A binding site that mixes acidic, basic and hydrophobic side chains poses a problem of placement: a binder must pair buried charges and cover nonpolar patches within the same small area. Here an antibody Fv was mutated against such a site on the bacterial peptidase P60. All structures were modelled, and every statement about binding is a prediction drawn from the modelled interface, not a measurement.

Target sequence: MKVLPGYGPGRSPSPGRDRAMASAESVRSALYDQLDAWRGVRYRPGGLSTSGVDCSGFVYLTFRRRFGIDLPRTTRRQAGSGRYVSRRHLQPGDLVFFKTGIFTRHVGIYIESGRFLHVSTKRGVMVSNLEDSYWRKRYWKAVRIPR

Starting Fv: VH: EVQLVQSGAEVKKPGASVKVSCKASGYTFTDYYIYWVRQAPGQGLEWIGEIFAFDSKANFNEKFKSRATLTVDTSTSTAYLELSSLRSEDTAVYYCARSTRHGYWGQGTLVTVSS VL: DIQMTQSPSSLSASVGDRVTITCKASQNINTYLAWFQQKPGKAPKGLIYSASRLDSGVPSRFSGSGSGTDFTLTISSLQPEDFATYYCQQWYNIVRTFGQGTKVEIK

Backbone model:
Amino acid sequence: MKVLPGYGPGRSPSPGRDRAMASAESVRSALYDQLDAWRGVRYRPGGLSTSGVDCSGFVYLTFRRRFGIDLPRTTRRQAGSGRYVSRRHLQPGDLVFFKTGIFTRHVGIYIESGRFLHVSTKRGVMVSNLEDSYWRKRYWKAVRIPR
Amino acid sequence: EVQLVQSGAEVKKPGASVKVSCKASGYTFTDYYIYWVRQAPGQGLEWIGEIFAFDSKANFNEKFKSRATLTVDTSTSTAYLELSSLRSEDTAVYYCARSTRHGYWGQGTLVTVSS
Amino acid sequence: DIQMTQSPSSLSASVGDRVTITCKASQNINTYLAWFQQKPGKAPKGLIYSASRLDSGVPSRFSGSGSGTDFTLTISSLQPEDFATYYCQQWYNIVRTFGQGTKVEIK
């Protein structure tokens, strides 16, 4: 992963991102900006760059760069990083989790209207919908990260 | 707030190159692509390519891939489009833009290619 | 490349009219569609992002709808400042593409 001034290891996020979690609209807007910037970047286990990124790595990068929040790196630890949120009370920025195999978990970031931002193993960084049969069947839980 | 300010108009002869600058301000430069679009007189918009200031990764419309170079200078928050082997059909206004939200666009740079 | 086809290419309308412009994608683009307004001699200005979300400061008479391949921009009551050319743009795949534009002229 390339390290750029102001965004490398051991550096604080840009000051302009400290307030992005203040409202549902600002969070939603930041997530669509993130989608635009990273769209189609392919899935790569352990990845943290535009050369490839995994599901929890993308959530980690998104929260760090857009919201100034350092999440744990792994899906398992991210699943324990916030309070439970019921599906009917999802808000922009909530983490949504899925059981995609016996031992395999997947994470995305809720935007709105059932849509969530994530890294598809087949299609890369994209938006999918919780109401699509594949994701509906595999839905596990959601958590809200302390702000 | 967000501003993209481009370099001034250029007049070039066929076969020359042109380099257009786009200075960004009001946002975190490394969080977004800068993309480049041109518009020939009386015509629609044509996407040339984009560069991600995070790591300088560039993607191009295949039409321009052999002639276009995109670069960024993160110390000055400036993106550059260089287009080589100019032809008369390259006469257009060239715009830089950031992301689909708000559609922040530079003011445009007229490049005229004539003998 | 994903082709974007706008309809109509131009239209004439009066102040107060409801105007509808469509944009059709050659393949499913989810909701990765933006609408732009351009006045003569000016850079394009963002109106709608992600098919239906209004950009900041855009009047509520503008609305966008659609997903998949068929998208619509609607101006509920045309105002004098709305006479312009409108473009849709897909940003679904790496190569971004625009529709050919729809010119809205005064009748």
């Amino acid at each position: 992963m390339k390290v750029l001034p102001g965004y490398g290891p051991g550096r604080s996020p840009s000051p302009g991102r400290d307030r992005a979690m203040a409202s549902a609209e600002s969070v939603r807007s930041a997530l669509y900006d993130q989608l635009d910037a990273w769209r189609g970047v392919r899935y790569r286990p352990g990845g943290l760059s535009t050369s490839g990124v995994d599901c929890s790595g993308f959530v980690y990068l998104t929260f760090r760069r857009r919201f100034g929040i350092d999440l744990p790196r792994t899906t398992r630890r991210q699943a324990g990083s916030g309070r439970y949120v019921s599906r009917r009370h999802l808000q922009p920025g909530d983490l949504v989790f899925f059981k995609t195999g016996i031992f395999t978990r997947h994470v995305g970031i809720y935007i709105e209207s059932g849509r969530f931002l994530h890294v598809s193993t087949k299609r890369g960084v994209m938006v999918s919908n919780l109401e699509d049969s594949y994701w509906r069947k595999r839905y596990w839980k959601a958590v809200r990260i302390p702000r | 707030e967000v501003q993209l300010v481009q370099s001034g108009a250029e007049v070039k002869k066929p076969g020359a190159s042109v380099k257009v600058s786009c200075k960004a301000s009001g946002y975190t430069f490394t969080d977004y692509y800068i993309y480049w679009v041109r518009q020939a007189p009386g015509q629609g918009l044509e996407w040339i390519g984009e560069i991600f200031a995070f790591d300088s990764k560039a993607n191009f419309n295949e039409k321009f891939k052999s002639r276009a170079t995109l670069t960024v200078d993160t110390s000055t928050s400036t993106a550059y489009l260089e287009l080589s082997s100019l032809r008369s059909e390259d006469t257009a206004v060239y715009y830089c833009a950031r992301s689909t939200r708000h559609g922040y666009w530079g003011q445009g740079t007229l490049v005229t290619v004539s003998s | 490349d994903i082709q974007m086809t706008q309809s109509p290419s131009s239209l004439s309308a009066s102040v107060g009219d409801r105007v509808t412009i469509t944009c059709k994608a050659s393949q499913n683009i989810n909701t990765y569609l933006a609408w732009f307004q351009q006045k003569p001699g000016k850079a394009p200005k963002g109106l709608i992002y992600s098919a239906s979300r209004l950009d900041s400061g855009v009047p509520s008479r503008f609305s966008g709808s659609g997903s998949g391949t068929d998208f619509t921009l609607t101006i509920s009551s045309l105002q004098p400042e709305d006479f312009a050319t409108y473009y849709c743009q897909q940003w679904y795949n790496i190569v971004r593409t625009f529709g050919q534009g729809t010119k809205v002229e005064i009748k």

Numbering is sequential along each chain, with binder residues marked heavy or light. Each step was compared with the working design, the best obtained up to that point.

## Step 1

Heavy Ala53Leu, heavy Arg101Thr and light Tyr49Asn were combined. Heavy Ala53 had no steady contact, heavy Arg101 in CDR-H3 formed a salt bridge with target Asp33, and light framework Tyr49 touched target Ser29 and Tyr32. Predicted binding improved greatly, and the variant became the working design.

Heavy Thr101 hydrogen-bonded to target Ser29 and Asp33, and light Arg53 gained contact with target Tyr32. Neither heavy Leu53 nor light Asn49 made steady contact, and the gain could not be assigned to one mutation.

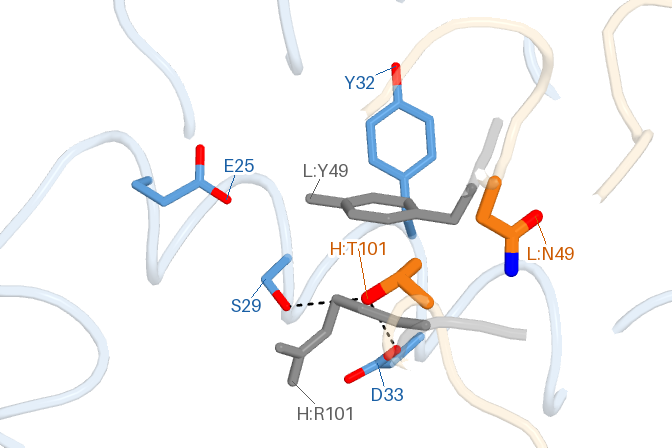
Heavy Arg101Thr and light Tyr49Asn near target Ser29, Tyr32 and Asp33, with old side chains gray, new ones orange and target residues blue. The close-ups each come from a single predicted structure, whose polar contacts are dashed; the description keeps to bonds found in a majority of the models.

## Step 2

Heavy Phe52Leu and Asp55Glu altered CDR-H2, where the phenylalanine lay against target Ala37, Trp38 and Thr50 and the aspartate hydrogen-bonded to Thr50. This form was predicted to perform far worse than the working design and was discarded.

It could not be placed reliably on the target. Losing the ring or lengthening the acid may have spoiled the fit around target Thr50.

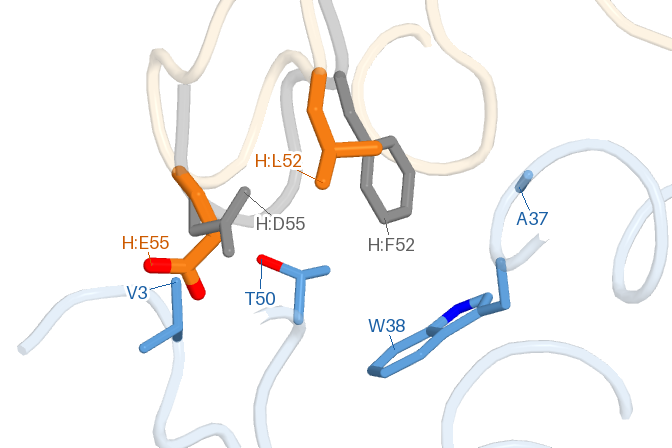
Heavy Phe52Leu and Asp55Glu, laid onto the earlier pose, near target Ala37, Trp38 and Thr50.

## Step 3

Heavy Tyr33Arg replaced a CDR-H1 ring resting on target Ala37, while light Asp55Asn changed a residue without steady contact. The variant was expected to bind more strongly, and both mutations were carried forward.

Heavy Arg33 hydrogen-bonded to the backbone of target Asp36, Ala37 and Arg39, and heavy Phe54 gained target Thr50 and Leu61. Arginine suits exposed carbonyls and was the likelier contributor, although light Asn55, still out of contact, was not tested separately.

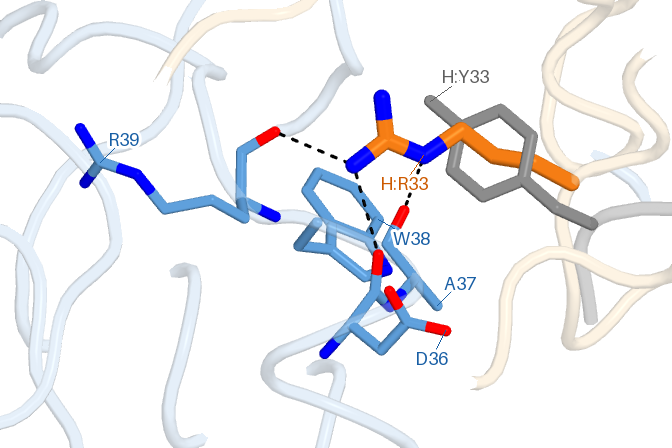
Heavy Tyr33Arg beside target Asp36, Ala37 and Arg39.

## Step 4

Heavy Phe54Leu removed a CDR-H2 ring that contacted target Trp38, Thr50, Leu61 and Arg65. Predicted binding was essentially unchanged, and the phenylalanine was kept.

The leucine only grazed this patch, but heavy Phe52 gained contact with target Ala37 and Trp38, and heavy Glu50 paired with target Arg39, perhaps in compensation.

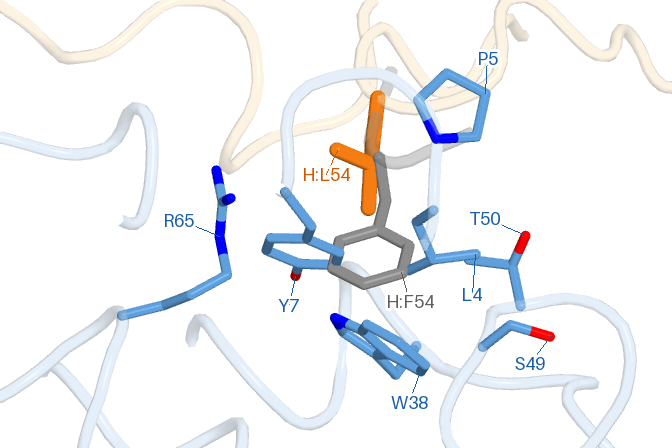
Heavy Phe54Leu near target Trp38, Thr50 and Arg65.

## Step 5

Heavy Tyr32Trp was paired with heavy Ser99Thr. The tyrosine hydrogen-bonded to target Asp33 and Arg66, and the serine brushed target Asp36. In the model this form performed on a par with the working design, and it was not adopted.

The tryptophan lay against target Asp33 without those hydrogen bonds, while the threonine gained one to Asp36. The effects may have cancelled.

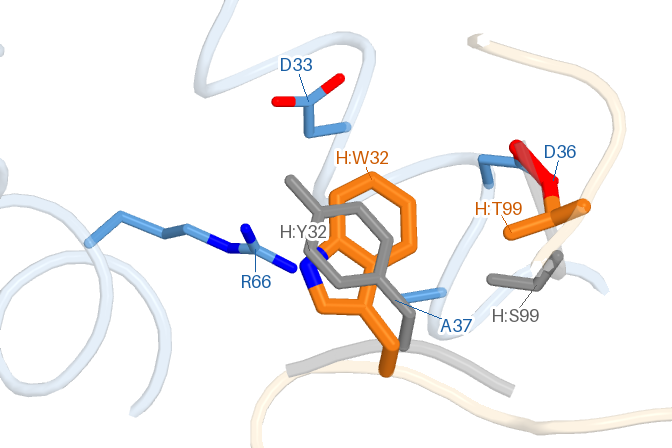
Heavy Tyr32Trp and Ser99Thr with target Asp33, Asp36 and Arg66.

## Step 6

Heavy Asp31Lys, Asp55Pro and Ser99Ala were introduced together. Heavy Asp31 in CDR-H1 formed salt bridges with target Arg17 and Arg65, heavy Asp55 hydrogen-bonded to target Thr50, and heavy Ser99 skirted target Asp36. The variant was predicted to bind much less strongly and was rejected.

No dependable binding geometry emerged. Charge reversal beside the arginines and loss of the Thr50 hydrogen bonds were both plausible causes.

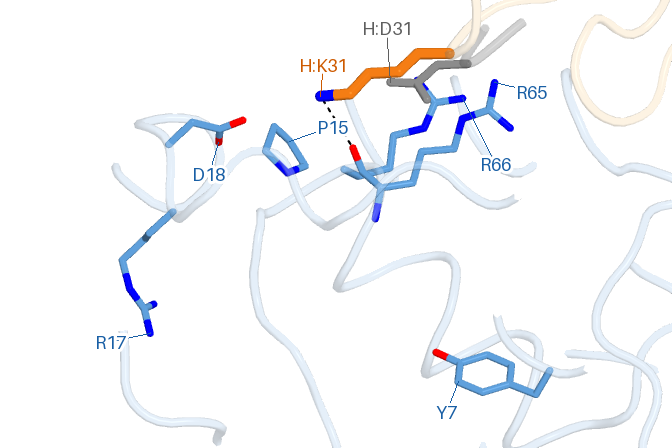
Heavy Asp31Lys near target Arg17, Arg65 and Arg66.

## Step 7

Heavy Thr101Val accompanied light Ile94Phe in CDR-L3. The threonine now contacted target Asp36, including through a backbone hydrogen bond, and the isoleucine touched target Gly40. Computed binding stayed about level, so the working design stood.

The valine still touched target Asp36 but lacked the hydrogen bond, and the phenylalanine extended to target Val41. Added nonpolar contact may have offset the polar loss.

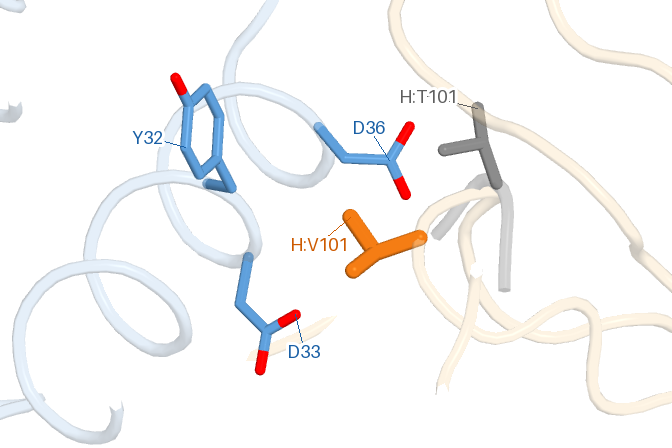
Heavy Thr101Val beside target Tyr32, Asp33 and Asp36.

## Step 8

Light Arg53Tyr changed a CDR-L2 residue lying against target Tyr32. This form was predicted to perform worse, and the arginine was retained.

The tyrosine kept that contact, but the pose shifted, separating heavy Phe54 from target Leu61 and light Tyr32 from target Leu35. A flexible cation may have suited this edge better, given target Glu25 and Glu112 nearby.

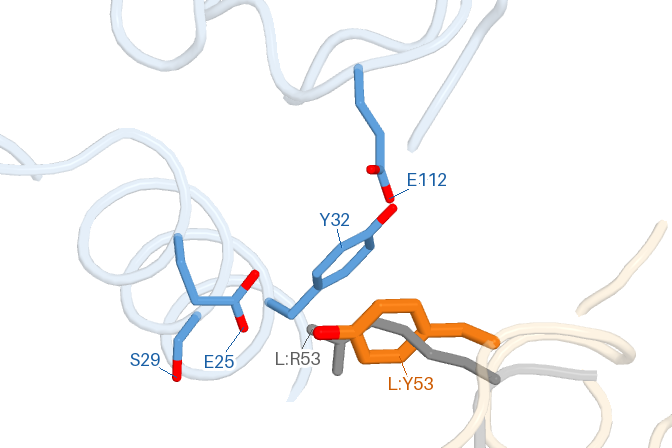
Light Arg53Tyr with target Glu25, Tyr32 and Glu112.

## Step 9

Light Trp91Tyr reduced a CDR-L3 ring that spanned target Leu35 and Arg39. The variant was expected to bind less strongly and was set aside.

The tyrosine held target Arg39, adding a backbone hydrogen bond, but lost Leu35, and light Tyr92 and Ile94 also lost packing. The broader indole was probably needed to cover both target residues.

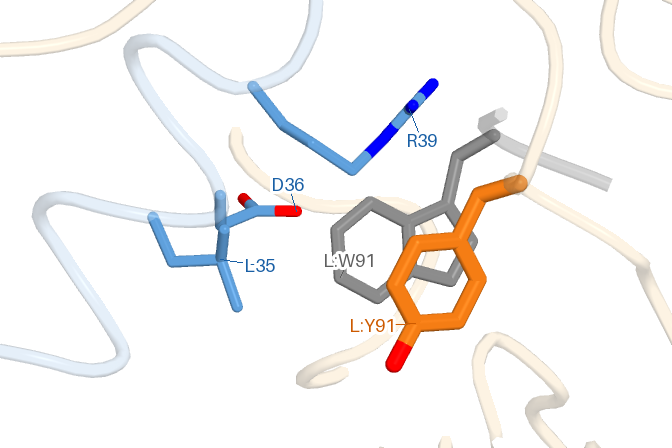
Light Trp91Tyr near target Leu35, Asp36 and Arg39.

## Step 10

Heavy Thr101Arg restored the starting residue in place of a threonine that contacted target Asp36. Predicted binding improved, and this became the working design.

The arginine kept the Asp36 contacts, formed a salt bridge with target Asp33, hydrogen-bonded to Ser29 and lay against Tyr32 of the target. Light Arg53 also regained target Glu112. A long cation appeared to suit this acidic helix face, suggesting that the gain in step 1 came from the other mutations, although the background had since changed.

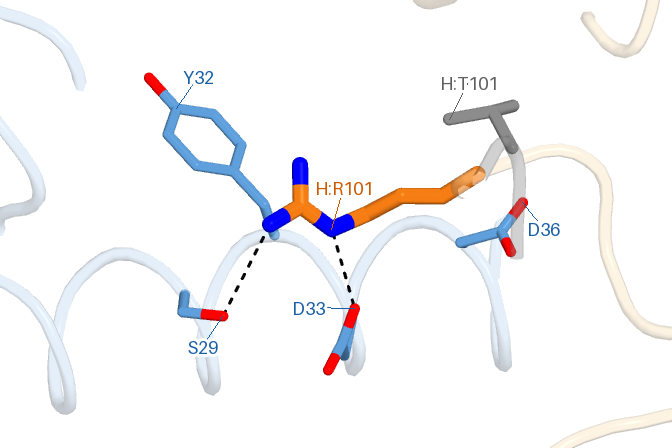
Heavy Thr101Arg with target Ser29, Tyr32, Asp33 and Asp36.

## Step 11

Heavy Ser99Thr, light Tyr32Phe and light Ile94Leu were combined. The serine touched target Asp36 and the isoleucine target Gly40. The CDR-L1 tyrosine contacted target Leu35, Arg39 and Met126 and hydrogen-bonded to the Val127 backbone. This form performed worse in the model and was not kept.

Light Phe32 retained only target Leu35, whereas the other two positions kept their partners. The missing hydroxyl was therefore the likeliest cause, though it was not isolated.

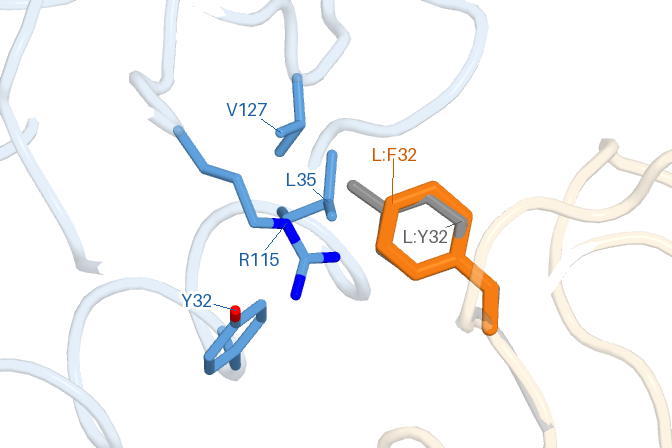
Light Tyr32Phe near target Leu35 and Val127, with the old binder laid onto the new pose.

## Step 12

Heavy Asp31Lys was tested alone, replacing an aspartate that paired with target Arg65 and touched Arg66. The variant was predicted to bind far less strongly and was discarded.

The lysine hydrogen-bonded to the backbone of both arginines, but the salt bridge was gone. Positive charge in this basic patch probably explained the loss, and may have sufficed to cause that of step 6.

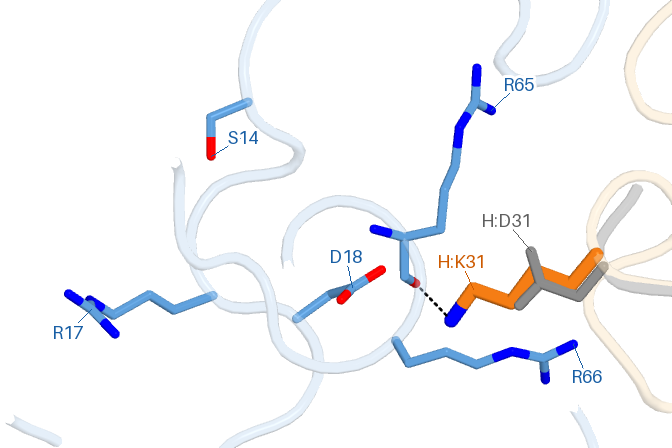
Heavy Asp31Lys among target Arg17, Arg65 and Arg66.

## Step 13

Heavy Phe52Tyr, heavy Phe54His and light Tyr32Trp exchanged three aromatic residues. Heavy Phe52 touched target Val41 and Thr50, heavy Phe54 covered the patch around target Trp38 and Leu61, and light Tyr32 bonded to the target Val127 backbone. Computed binding weakened sharply, and none was adopted.

The pose shifted. Heavy Tyr52 bonded to the target Arg39 backbone, heavy His54 moved to target Leu4 and Tyr7, and light Trp32 lacked the Val127 hydrogen bond. More polar rings may have drawn CDR-H2 off its hydrophobic footing, but individual effects were unresolved.

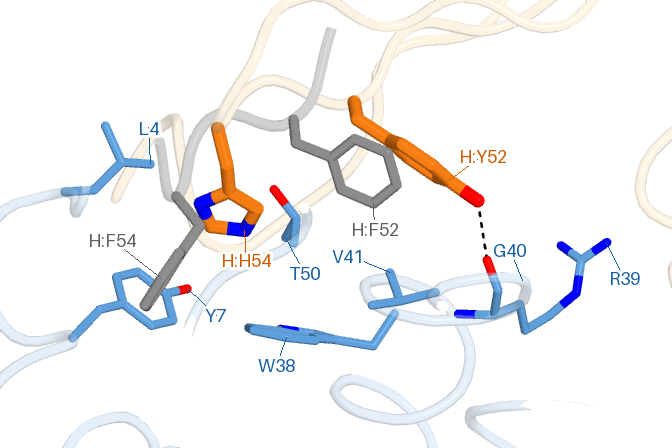
Heavy Phe52Tyr and Phe54His near target Leu4, Tyr7, Trp38, Arg39 and Thr50.

## Step 14

Heavy His102Lys replaced a CDR-H3 residue that hydrogen-bonded to target Asp33. This form was predicted to match the working design, which was left as it was.

The lysine made only glancing contact with target Ser29. The lost hydrogen bond seemed dispensable, perhaps because heavy Arg101 already engaged Asp33.

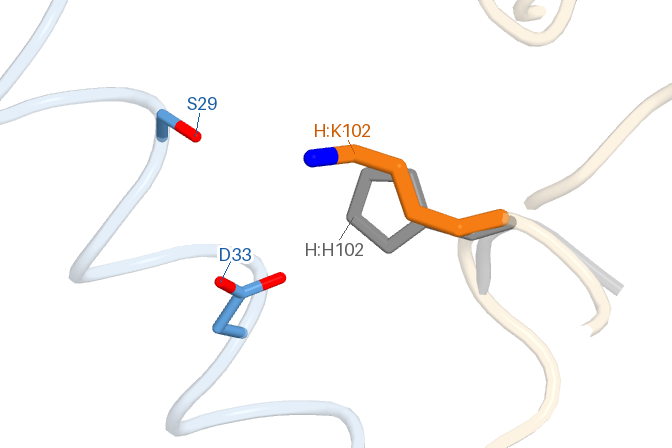
Heavy His102Lys beside target Ser29 and Asp33.

## Step 15

Heavy Asp31Pro, heavy Ser56Gly and light Tyr92Trp were made together. The aspartate paired with target Arg65, the serine had no steady contact, and the tyrosine engaged target Arg39. The variant was expected to bind far less strongly and was rejected.

In a shifted pose, the proline kept only a backbone hydrogen bond to target Arg66, the tryptophan moved to target Arg123, and the glycine remained out of contact. Losing the salt bridge probably contributed, in line with step 12.

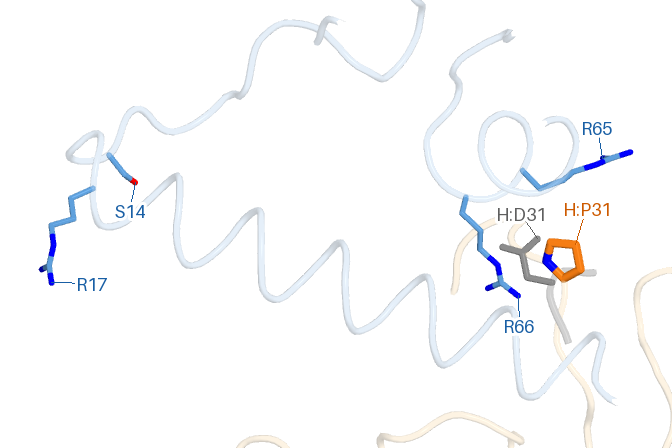
Heavy Asp31Pro near target Arg17, Arg65 and Arg66.

## Final design and site preferences

The best design came from step 10 and was predicted to bind far better than the start, with a confidently modelled interface. It carried heavy Tyr33Arg and Ala53Leu with light Tyr49Asn and Asp55Asn. Only heavy Arg33 among these contacted the target steadily, so contacts explained the gain only in part.

Final Fv: VH: EVQLVQSGAEVKKPGASVKVSCKASGYTFTDYRIYWVRQAPGQGLEWIGEIFLFDSKANFNEKFKSRATLTVDTSTSTAYLELSSLRSEDTAVYYCARSTRHGYWGQGTLVTVSS VL: DIQMTQSPSSLSASVGDRVTITCKASQNINTYLAWFQQKPGKAPKGLINSASRLNSGVPSRFSGSGSGTDFTLTISSLQPEDFATYYCQQWYNIVRTFGQGTKVEIK

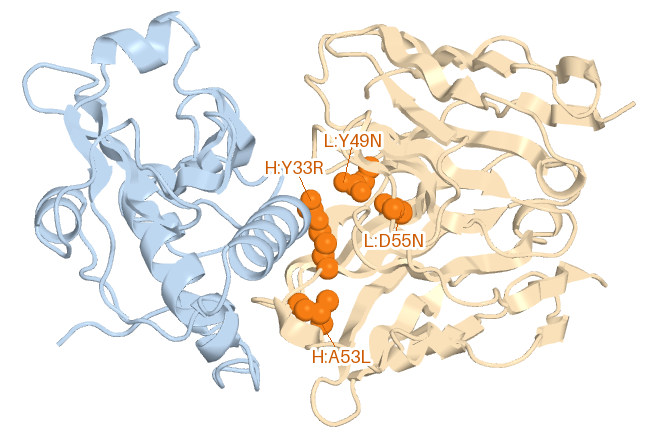
The final complex, with the target pale blue, the binder pale orange and side chains that differ from the start as orange spheres.

The predictions favored matching charge patch by patch: an acid at heavy 31 for target Arg65, arginine at heavy 101 for target Asp33, and arginine at light 53 near target Tyr32 and Glu112. Arginine at heavy 33, facing backbone carbonyls, was probably also helpful. Around target Leu35 and Arg39, they favored tryptophan at light 91 and, less certainly, tyrosine at light 32 with its bond to the target Val127 backbone.

Heavy Phe52 and Asp55 appeared worth preserving around target Thr50, although they were changed only in combinations. Leucine at heavy 54 and lysine at heavy 102 were tolerated without predicted benefit. The predictions argued against positive charge at heavy 31, a smaller ring at light 91, tyrosine at light 53 and, tentatively, more polar rings in CDR-H2.